# A nanobody against a cupin, step by step

The target is a cupin from Alphaproteobacteria, possibly one domain of a larger protein, and the binder is a 115-residue nanobody.

Target sequence: MSTKLDKKTSDLAAERKIASHKILLENDEMIVTHWVFKPGEQTGWHLHEMDYMPIQLSEGKLMFEFPDGSTNEIDYVPRTASIIKAPLEHNAINTSNMDVIALEIEFKK

Starting nanobody: QVQLVESGGGLVQAGGSLRLSCAASGFTIRGAPVYWYRQAPGKEREWVAAIIGAGDKTEYADSVKGRFTISRDNAKNTVYLQMNSLKPEDTAVYYCYVFRARDYWGQGTQVTVSA

Folding the sequences together gives this model.
Amino acid sequence: MSTKLDKKTSDLAAERKIASHKILLENDEMIVTHWVFKPGEQTGWHLHEMDYMPIQLSEGKLMFEFPDGSTNEIDYVPRTASIIKAPLEHNAINTSNMDVIALEIEFKK
Amino acid sequence: QVQLVESGGGLVQAGGSLRLSCAASGFTIRGAPVYWYRQAPGKEREWVAAIIGAGDKTEYADSVKGRFTISRDNAKNTVYLQMNSLKPEDTAVYYCYVFRARDYWGQGTQVTVSA
Repeated sequence: MSTKLDKKTSDLAAERKIASHKILLENDEMIVTHWVFKPGEQTGWHLHEMDYMPIQLSEGKLMFEFPDGSTNEIDYVPRTASIIKAPLEHNAINTSNMDVIALEIEFKK
Repeated sequence: QVQLVESGGGLVQAGGSLRLSCAASGFTIRGAPVYWYRQAPGKEREWVAAIIGAGDKTEYADSVKGRFTISRDNAKNTVYLQMNSLKPEDTAVYYCYVFRARDYWGQGTQVTVSA
């Protein structure tokens, strides 16, 4: 039911402003990156080659789009964590009217 | 180490064509999402085109759609930007970009389109 998009995915992707991000920690085992998405900002298309844990730090929404044209929108609830298995290619876009903030922990092993 | 090297820029008259190359090393270009961005003097860097997935799906900024074509040659580990019908507004330094755990930008190649 959440796969129908109110906005065309191509219109959102055409804005193409990349969300602010900063590596907080990198060692032999992991990379920890802090992301701040202003409204309409995105990760850009990327391929996760490592399993990773997103941790939601704010409210708001991210819409994920996938190469096959499908989408999935997730409401952000602070202090929510999950594990996502590689490989995964997607783009994530802040479709809400507030800043969306996340940590991303990528596991090198 | 991931590295991107652009080439093929230069001076061209309006209406002309150029082909930019982005040679990648330290990773395989096949299936990797790759972008072209450009930055004109005094302006913010702006997106131009992207190529994504093993099927080479392409996306373009409205300002270049129909004139520019992004493609890749997996055997040469290289992404191309074919730029046709060039306009003075296309004058910029062109960068290729990939995100692999962190941002990787090439050094840029200058494109100058004279009236």

The site includes the target's Arg16–Ile18 loop, the strand carrying His21 and Ile23, the stretch from Gly44 to Glu49, and Glu89. Residues are numbered sequentially along each chain, not by an antibody scheme. All structures and binding effects here are computed predictions, and none is a laboratory measurement.

Each step makes substitutions in the baseline, the best design so far, and is compared with it.

## CDR1 and the neighbouring loops

Step 1. Should G31F and R100E go into the affinity-maturation round?

Result: No; they are predicted to undermine binding. The variant has no reliable pose. In the baseline, binder Gly31 only grazes target Glu89, while Arg100 in CDR3 forms a salt bridge with target Glu49. Facing that acid with another acid plausibly hurts, though the bulky Phe31 may contribute too.

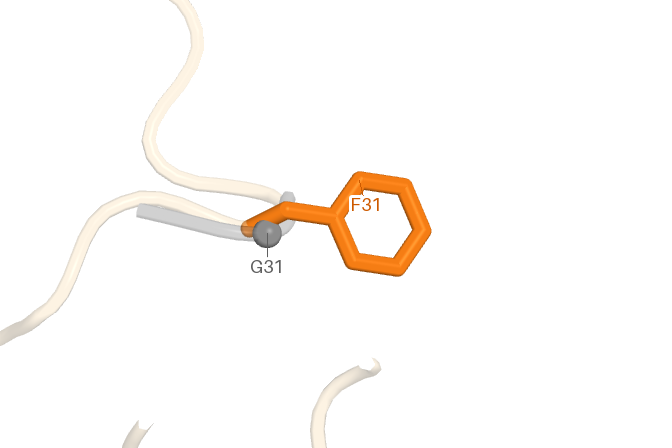
G31F overlaid on the baseline pose, with the old side chain gray and the new one orange; target residues, blue in these close-ups, are too distant to appear here. Each close-up shows one of several predicted models, with close polar atoms joined by dashes; the text goes by what most predictions agree on, which may be fewer bonds.

Step 2. Do G31R and G55T improve, impair or maintain binding?

Result: They likely improve it greatly, and this becomes the baseline. Binder Arg31 only brushes target Leu47 and Glu89. In CDR2, Gly55 had no steady contact, but Thr55 packs against target Pro67. Binder Ile52 and Ala54 now meet that proline too, and the Ala54 backbone hydrogen-bonds to target Glu89. A better-seated CDR2 is the likelier explanation, although the substitutions arrive together.

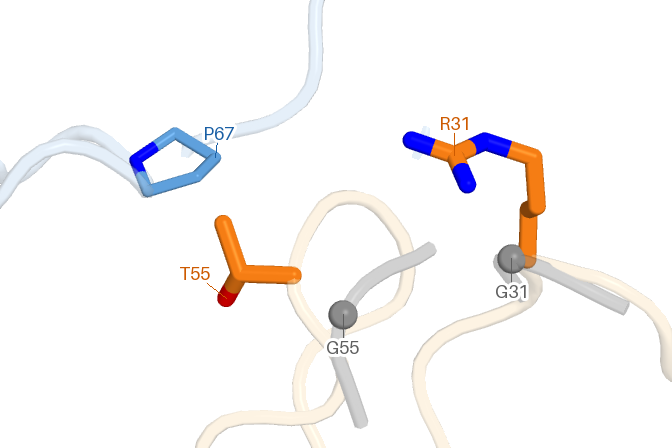
G31R and G55T, with target Pro67.

Step 3. If I introduce A32S and Y35Q, does binding go down?

Result: Yes, it is predicted to drop sharply. No dependable pose emerges. Binder Ala32 had no steady contact, whereas Tyr35 lay against target Gly44 and Trp45 and hydrogen-bonded to the Trp45 backbone. Those contacts are at stake, but this pair cannot show that either substitution is harmful alone.

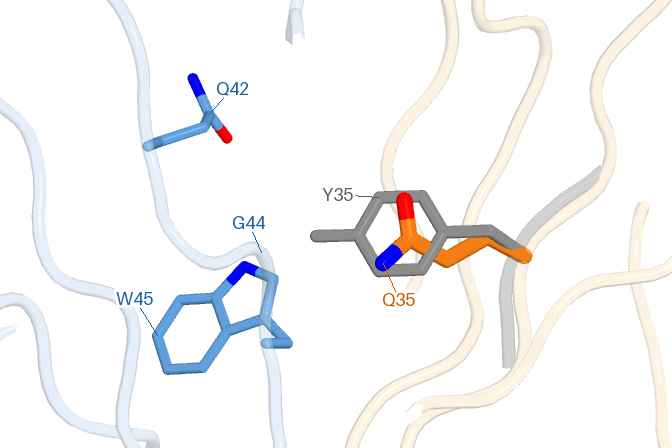
Y35Q overlaid on the baseline pose, beside target Gln42, Gly44 and Trp45.

Step 4. Do R31G and Y35Q strengthen or weaken the complex?

Result: They strengthen it greatly in the prediction, giving a new baseline that differs from the start by Y35Q and G55T. The restored Gly31 skims target Glu89, and Gln35 trades the tyrosine's packing and hydrogen bond for light contact with target Gly44 and Trp45. Binder Pro33 gains packing on target Leu47, and Glu59 on target Trp45, while Ala54 and Thr55 lose their step 2 contacts. This exchange does not readily explain so large a gain. Set beside step 3, it suggests that the effect of Gln35 depends on its neighbours.

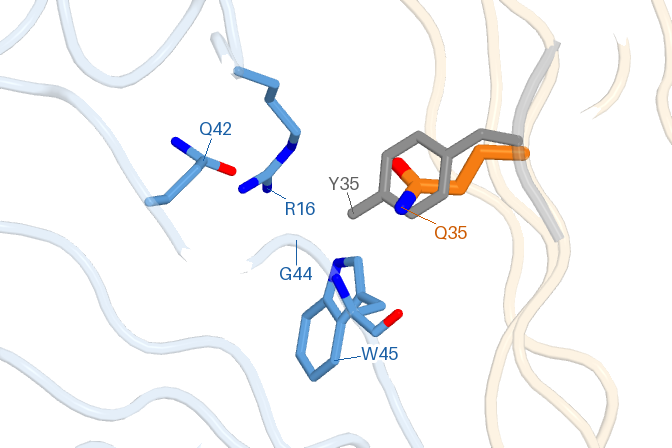
Y35Q, with target Arg16, Gln42, Gly44 and Trp45.

## The Trp45 patch and CDR3

Step 5. Do I52Y and R100S make this a better binder?

Result: No, a far worse one is predicted, with no reliable pose. Binder Ile52 fits against target Trp45 and Pro67, where a tyrosine ring may be too large. Ser100 is also too short and lacks the charge to replace the arginine's salt bridge with target Glu49. Either could be responsible.

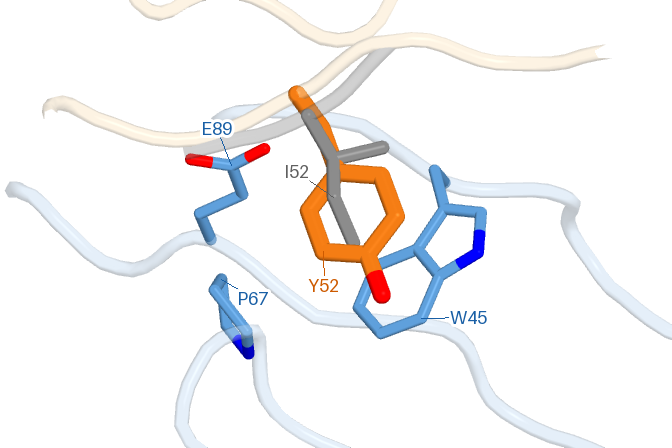
I52Y overlaid on the baseline pose, near target Trp45, Pro67 and Glu89.

Step 6. Should G31R and P33W go forward to affinity maturation?

Result: No; they are expected to undermine binding badly. The variant cannot be placed with confidence. Binder Pro33 nestles among target Trp45, His46, Leu47 and Glu89, and tryptophan probably overfills that space. Arg31 replaces a glycine that hardly reaches the target and was compatible with a pose in step 2, so Trp33 is the stronger suspect.

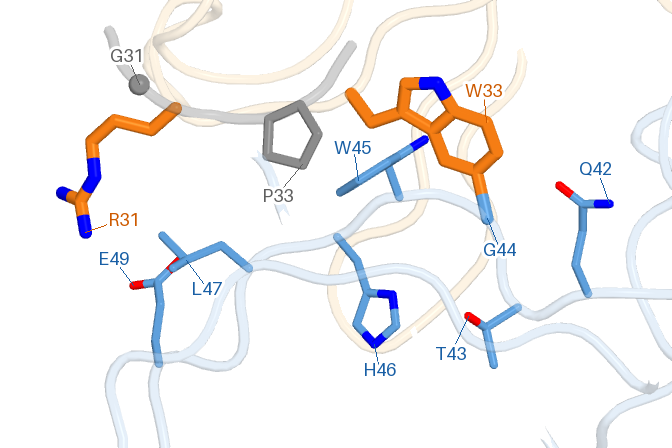
P33W and G31R, with target residues including Trp45, His46, Leu47 and Glu49.

Step 7. Are Q35Y and A101G likely to improve, impair or maintain binding?

Result: They likely impair it severely. Binder Tyr35 recovers its packing on target Gly44 and Trp45 and its hydrogen bond to the Trp45 backbone. However, binder Tyr37 loses target Ile18, and Ile52 loses target Pro67. In CDR3, Gly101 keeps the alanine's faint contacts with target Ile23, Ile31 and Glu106 but not Thr33 or Met50. A local gain may come at the expense of the wider fit.

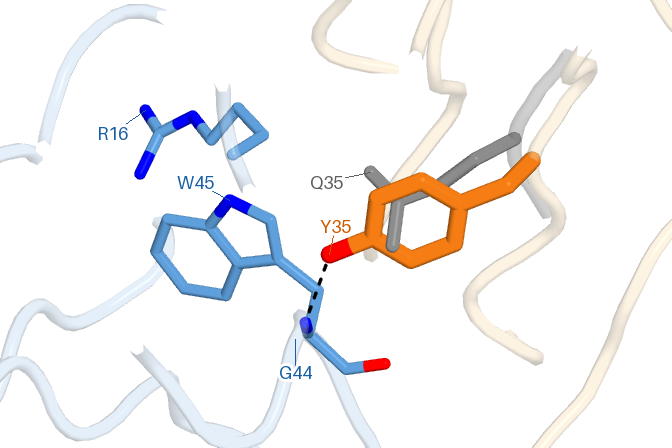
Q35Y, with target Arg16, Gly44 and Trp45.

Step 8. If I introduce F99Q and R100M, does binding fall?

Result: Yes, the predicted fall is steep, and no trustworthy pose remains. Binder Phe99 sits against three target rings, His21, Trp35 and His46, which polar glutamine probably matches poorly. Met100 keeps much of arginine's length but has no charge to pair with target Glu49. Two CDR3 interactions are altered at once, so their shares are unknown.

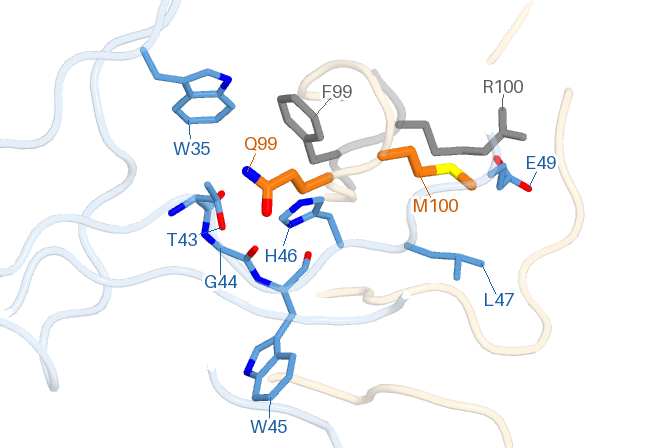
F99Q and R100M overlaid on the baseline pose, near target Trp35, His46 and Glu49.

Step 9. Do A32S and A50L strengthen or weaken the complex?

Result: They are predicted to strengthen it, and both join the baseline. Binder Ser32, like the alanine, makes no steady contact. In CDR2, Ala50 scarcely reached target Trp45, but the longer, nonpolar Leu50 packs against it, a plausible source of the gain. Binder Ala54 and Thr55 return to target Pro67, and the Ala54 backbone again bonds to target Glu89. In exchange, binder Pro33 loses target Leu47, and Glu59 loses its packing and hydrogen bond with target Trp45.

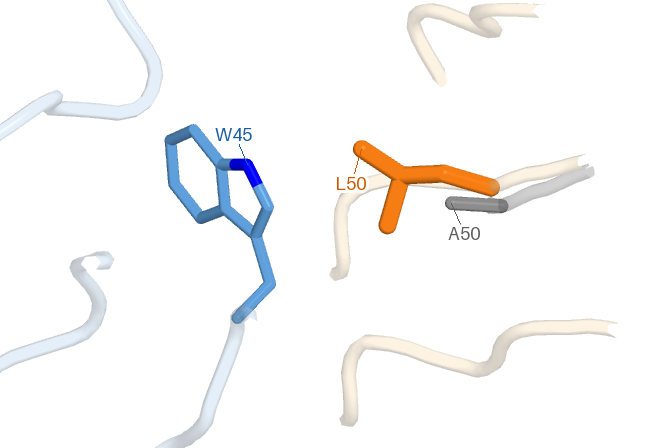
A50L, with target Trp45.

Step 10. Do I52L and Y97D make the nanobody a better binder?

Result: No, the prediction is a much worse one, lacking a credible pose. Binder Tyr97 in CDR3 covers target Ile18, a nonpolar surface ill suited to a short, charged aspartate. Leu52 stays hydrophobic but branches differently from the isoleucine that touches target Trp45 and Pro67. Asp97 is the more drastic change, though neither is tested alone.

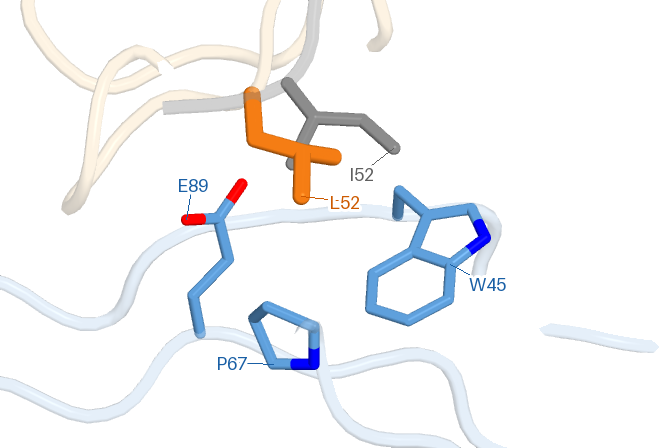
I52L, with target Trp45, Pro67 and Glu89.

Step 11. Do P33A and Q35Y belong in the affinity-maturation round?

Result: No; they seem to undermine predicted binding. Binder Ala33 keeps target Trp45 but loses the proline's packing on His46 and Glu89. Where Gln35 made only light contacts, Tyr35 packs on target Gly44 and hydrogen-bonds to the Trp45 backbone. As in step 7, binder Ile52 loses target Pro67, and the restored bond apparently fails to offset the losses.

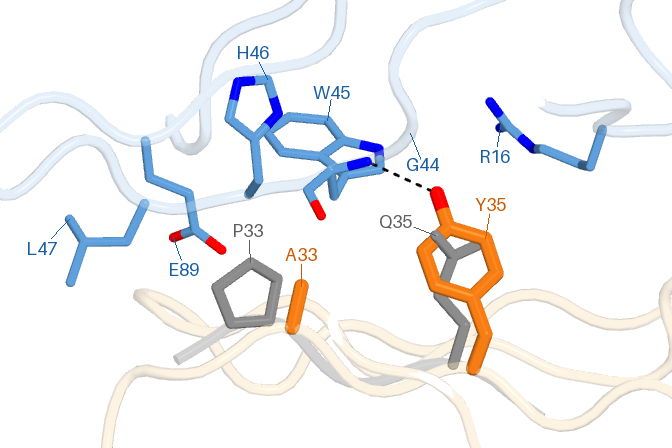
P33A and Q35Y, with target Arg16, Gly44, Trp45, His46, Leu47 and Glu89.

## CDR2 and the edges of the site

Step 12. Would A54S and K57R improve, impair or maintain binding?

Result: They likely maintain it, and the baseline stays unchanged. Binder Ser54 keeps the backbone hydrogen bond to target Glu89 and adds another, but gives up packing on target Pro67. Arg57 bonds to the Pro67 backbone, which lysine only brushed. Binder Glu59 also comes close to the like-charged target Glu65. Gains and costs may cancel, particularly as surface hydrogen bonds compete with water.

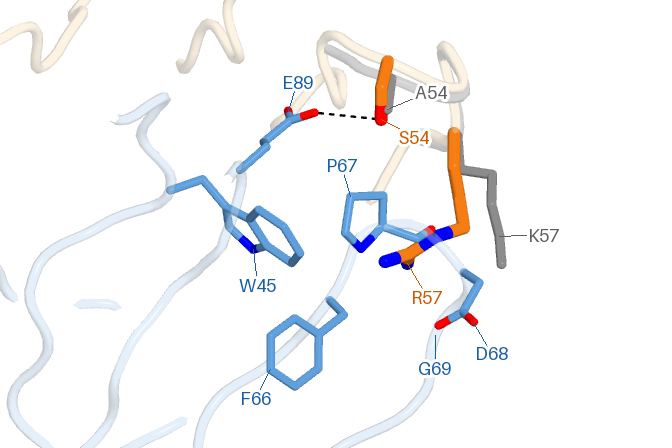
A54S and K57R, with target residues including Pro67, Asp68 and Glu89.

Step 13. With I52S and K57Y, does binding go down?

Result: Yes, it is expected to drop. The smaller binder Ser52 still meets target Trp45 but no longer Pro67. Tyr57 swaps lysine's faint contacts with target Pro67–Gly69 for packing on Trp45. Binder Leu50 gains target Arg16, and Thr55 bonds to the Pro67 backbone, but binder Glu59 again nears target Glu65. Losing the isoleucine's nonpolar bridge may outweigh the additions.

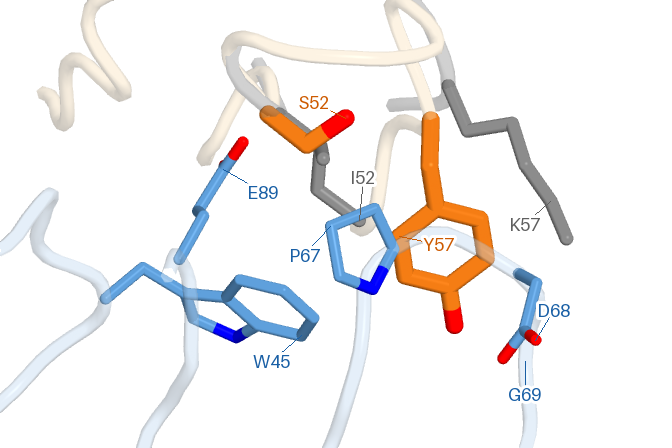
I52S and K57Y, with target Trp45, Pro67, Asp68, Gly69 and Glu89.

Step 14. Do G31R and A101G strengthen or weaken the complex?

Result: They weaken the modelled complex. Binder Arg31 grazes target Leu47 and Glu89, just as glycine did, and forms no salt bridge. Gly101 loses the alanine's slight contact with target Ile23, and nearby binder Phe99 stops packing on target His21. Glycine may loosen CDR3, which would also fit step 7, but Arg31 could share the blame.

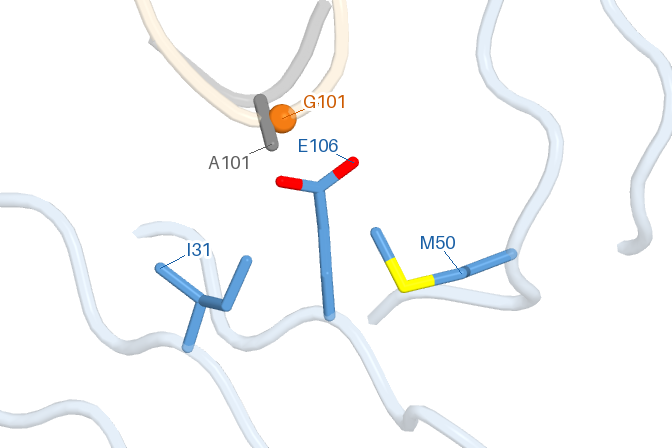
A101G, with target Ile31, Met50 and Glu106.

Step 15. Do A54K and K57Y make this a better binder?

Result: No, a much worse one is expected, and its pose is uncertain. Binder Ala54 tucks against target Pro67 while its backbone bonds to target Glu89, and a long lysine may not fit there. Tyr57 replaces a lysine that only skirts the Pro67 loop and allowed a pose in step 13, so suspicion leans toward Lys54.

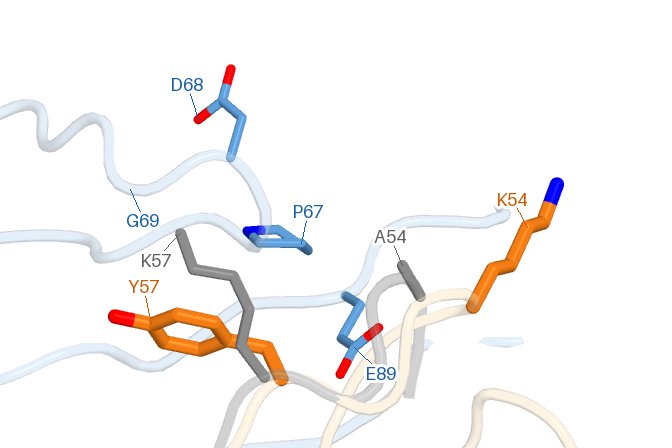
A54K and K57Y overlaid on the baseline pose, near target Pro67, Asp68, Gly69 and Glu89.

## CDR3 and its surroundings

Step 16. Should G53T and Y97G go into affinity maturation?

Result: No; they are predicted to undermine binding. Binder Thr53 keeps glycine's backbone hydrogen bond to target Glu89 and adds a second, but Ala54 loses its own bond to that residue and Thr55 leaves target Pro67. Gly97 gives up the tyrosine's packing on target Ile18. Binder Phe99 leaves target His21, gaining Ile18, Gly44 and a backbone bond with target Leu47. The rearranged loops appear to fit less well overall.

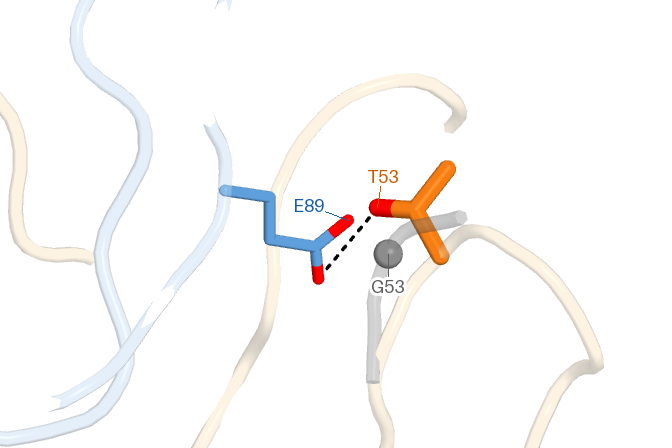
G53T, with target Glu89.

Step 17. Do F99P and R102P improve, impair or maintain binding?

Result: They likely impair it greatly, leaving no convincing pose. Pro99 removes the binder's aromatic contact with target His21, Trp35 and His46. Pro102 removes an arginine that packs on target Ile23 and forms a salt bridge with target Glu26. Two prolines may also bend CDR3 out of shape.

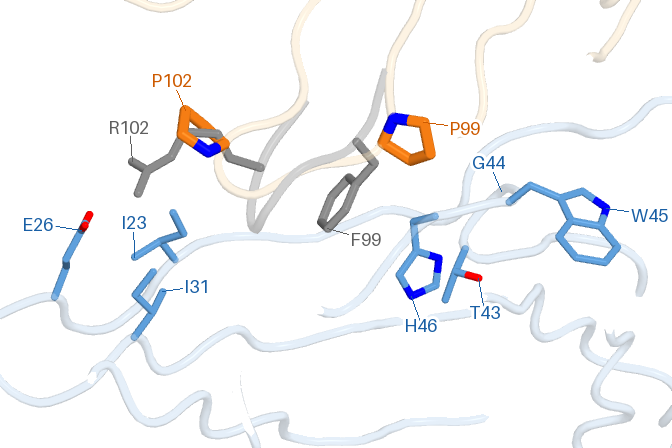
F99P and R102P overlaid on the baseline pose, near target residues including Ile23, Glu26 and His46.

Step 18. If I introduce Y97M and R100Y, does binding go down?

Result: Yes, a large drop is predicted, again without a reliable pose. Binder Met97 is nonpolar but lacks the flat ring that covered target Ile18, and Tyr100 cannot form the salt bridge with target Glu49. Every replacement of Arg100 loses the pose, which points to that charge pair, although each comes with a second substitution.

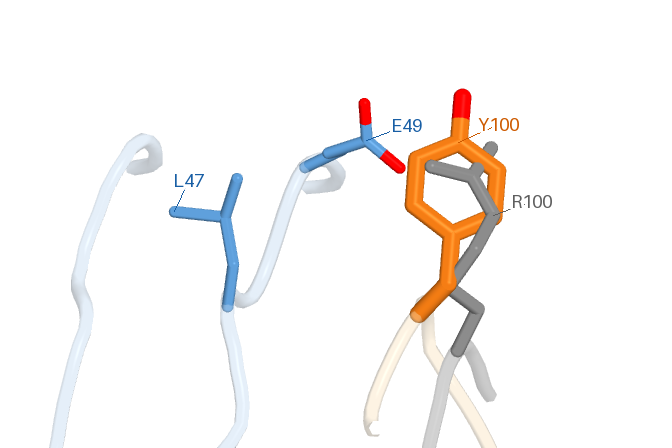
R100Y overlaid on the baseline pose, near target Leu47 and Glu49.

## The whole interface

The best design is the one from step 9, carrying A32S, Y35Q, A50L and G55T. It is predicted to bind far better than the start, and its interface is modelled with confidence.

Final sequence: QVQLVESGGGLVQAGGSLRLSCAASGFTIRGSPVQWYRQAPGKEREWVALIIGATDKTEYADSVKGRFTISRDNAKNTVYLQMNSLKPEDTAVYYCYVFRARDYWGQGTQVTVSA

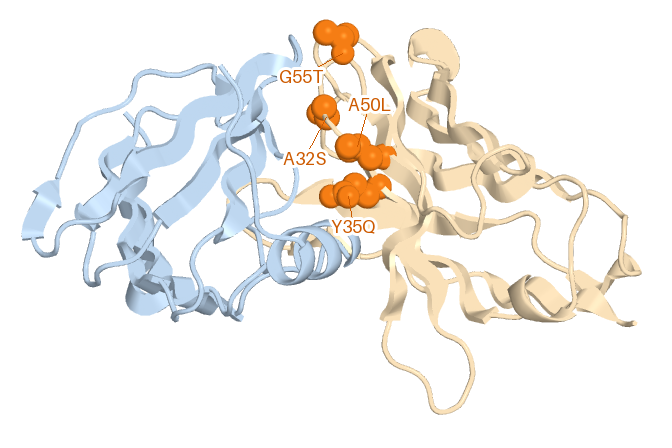
The final complex, with the target pale blue, the binder pale orange and the side chains that differ from the start as orange spheres.

What does this target want from a binder? The predictions favor compact, nonpolar packing around target Trp45 and Pro67. Binder Pro33, Leu50 and Ile52 cover the tryptophan, while Ile52, Ala54 and Thr55 meet the proline. The backbones of binder Gly53 and Ala54 supply hydrogen bonds to target Glu89. In this setting, binder Gly31 and Gln35 are favored despite their slight contacts.

In CDR3, the predictions favor aromatic side chains at 97, against target Ile18, and at 99, against target His21, Trp35 and His46. They also favor keeping Ala101, with Arg100 and Arg102 facing target Glu49 and Glu26. Other polar contacts persist but are never substituted: binder Glu44 with target Lys17, Glu59 with target Arg16, and Asp103 with target His21.

The predictions argue against bulky residues at binder positions 33, 52 and 54, against shrinking 33 or 52, and against removing CDR3's rings or positive charges. Added hydrogen bonds bring no predicted gain where packing is lost alongside them. Because every step pairs two substitutions, these preferences for single positions remain inferences.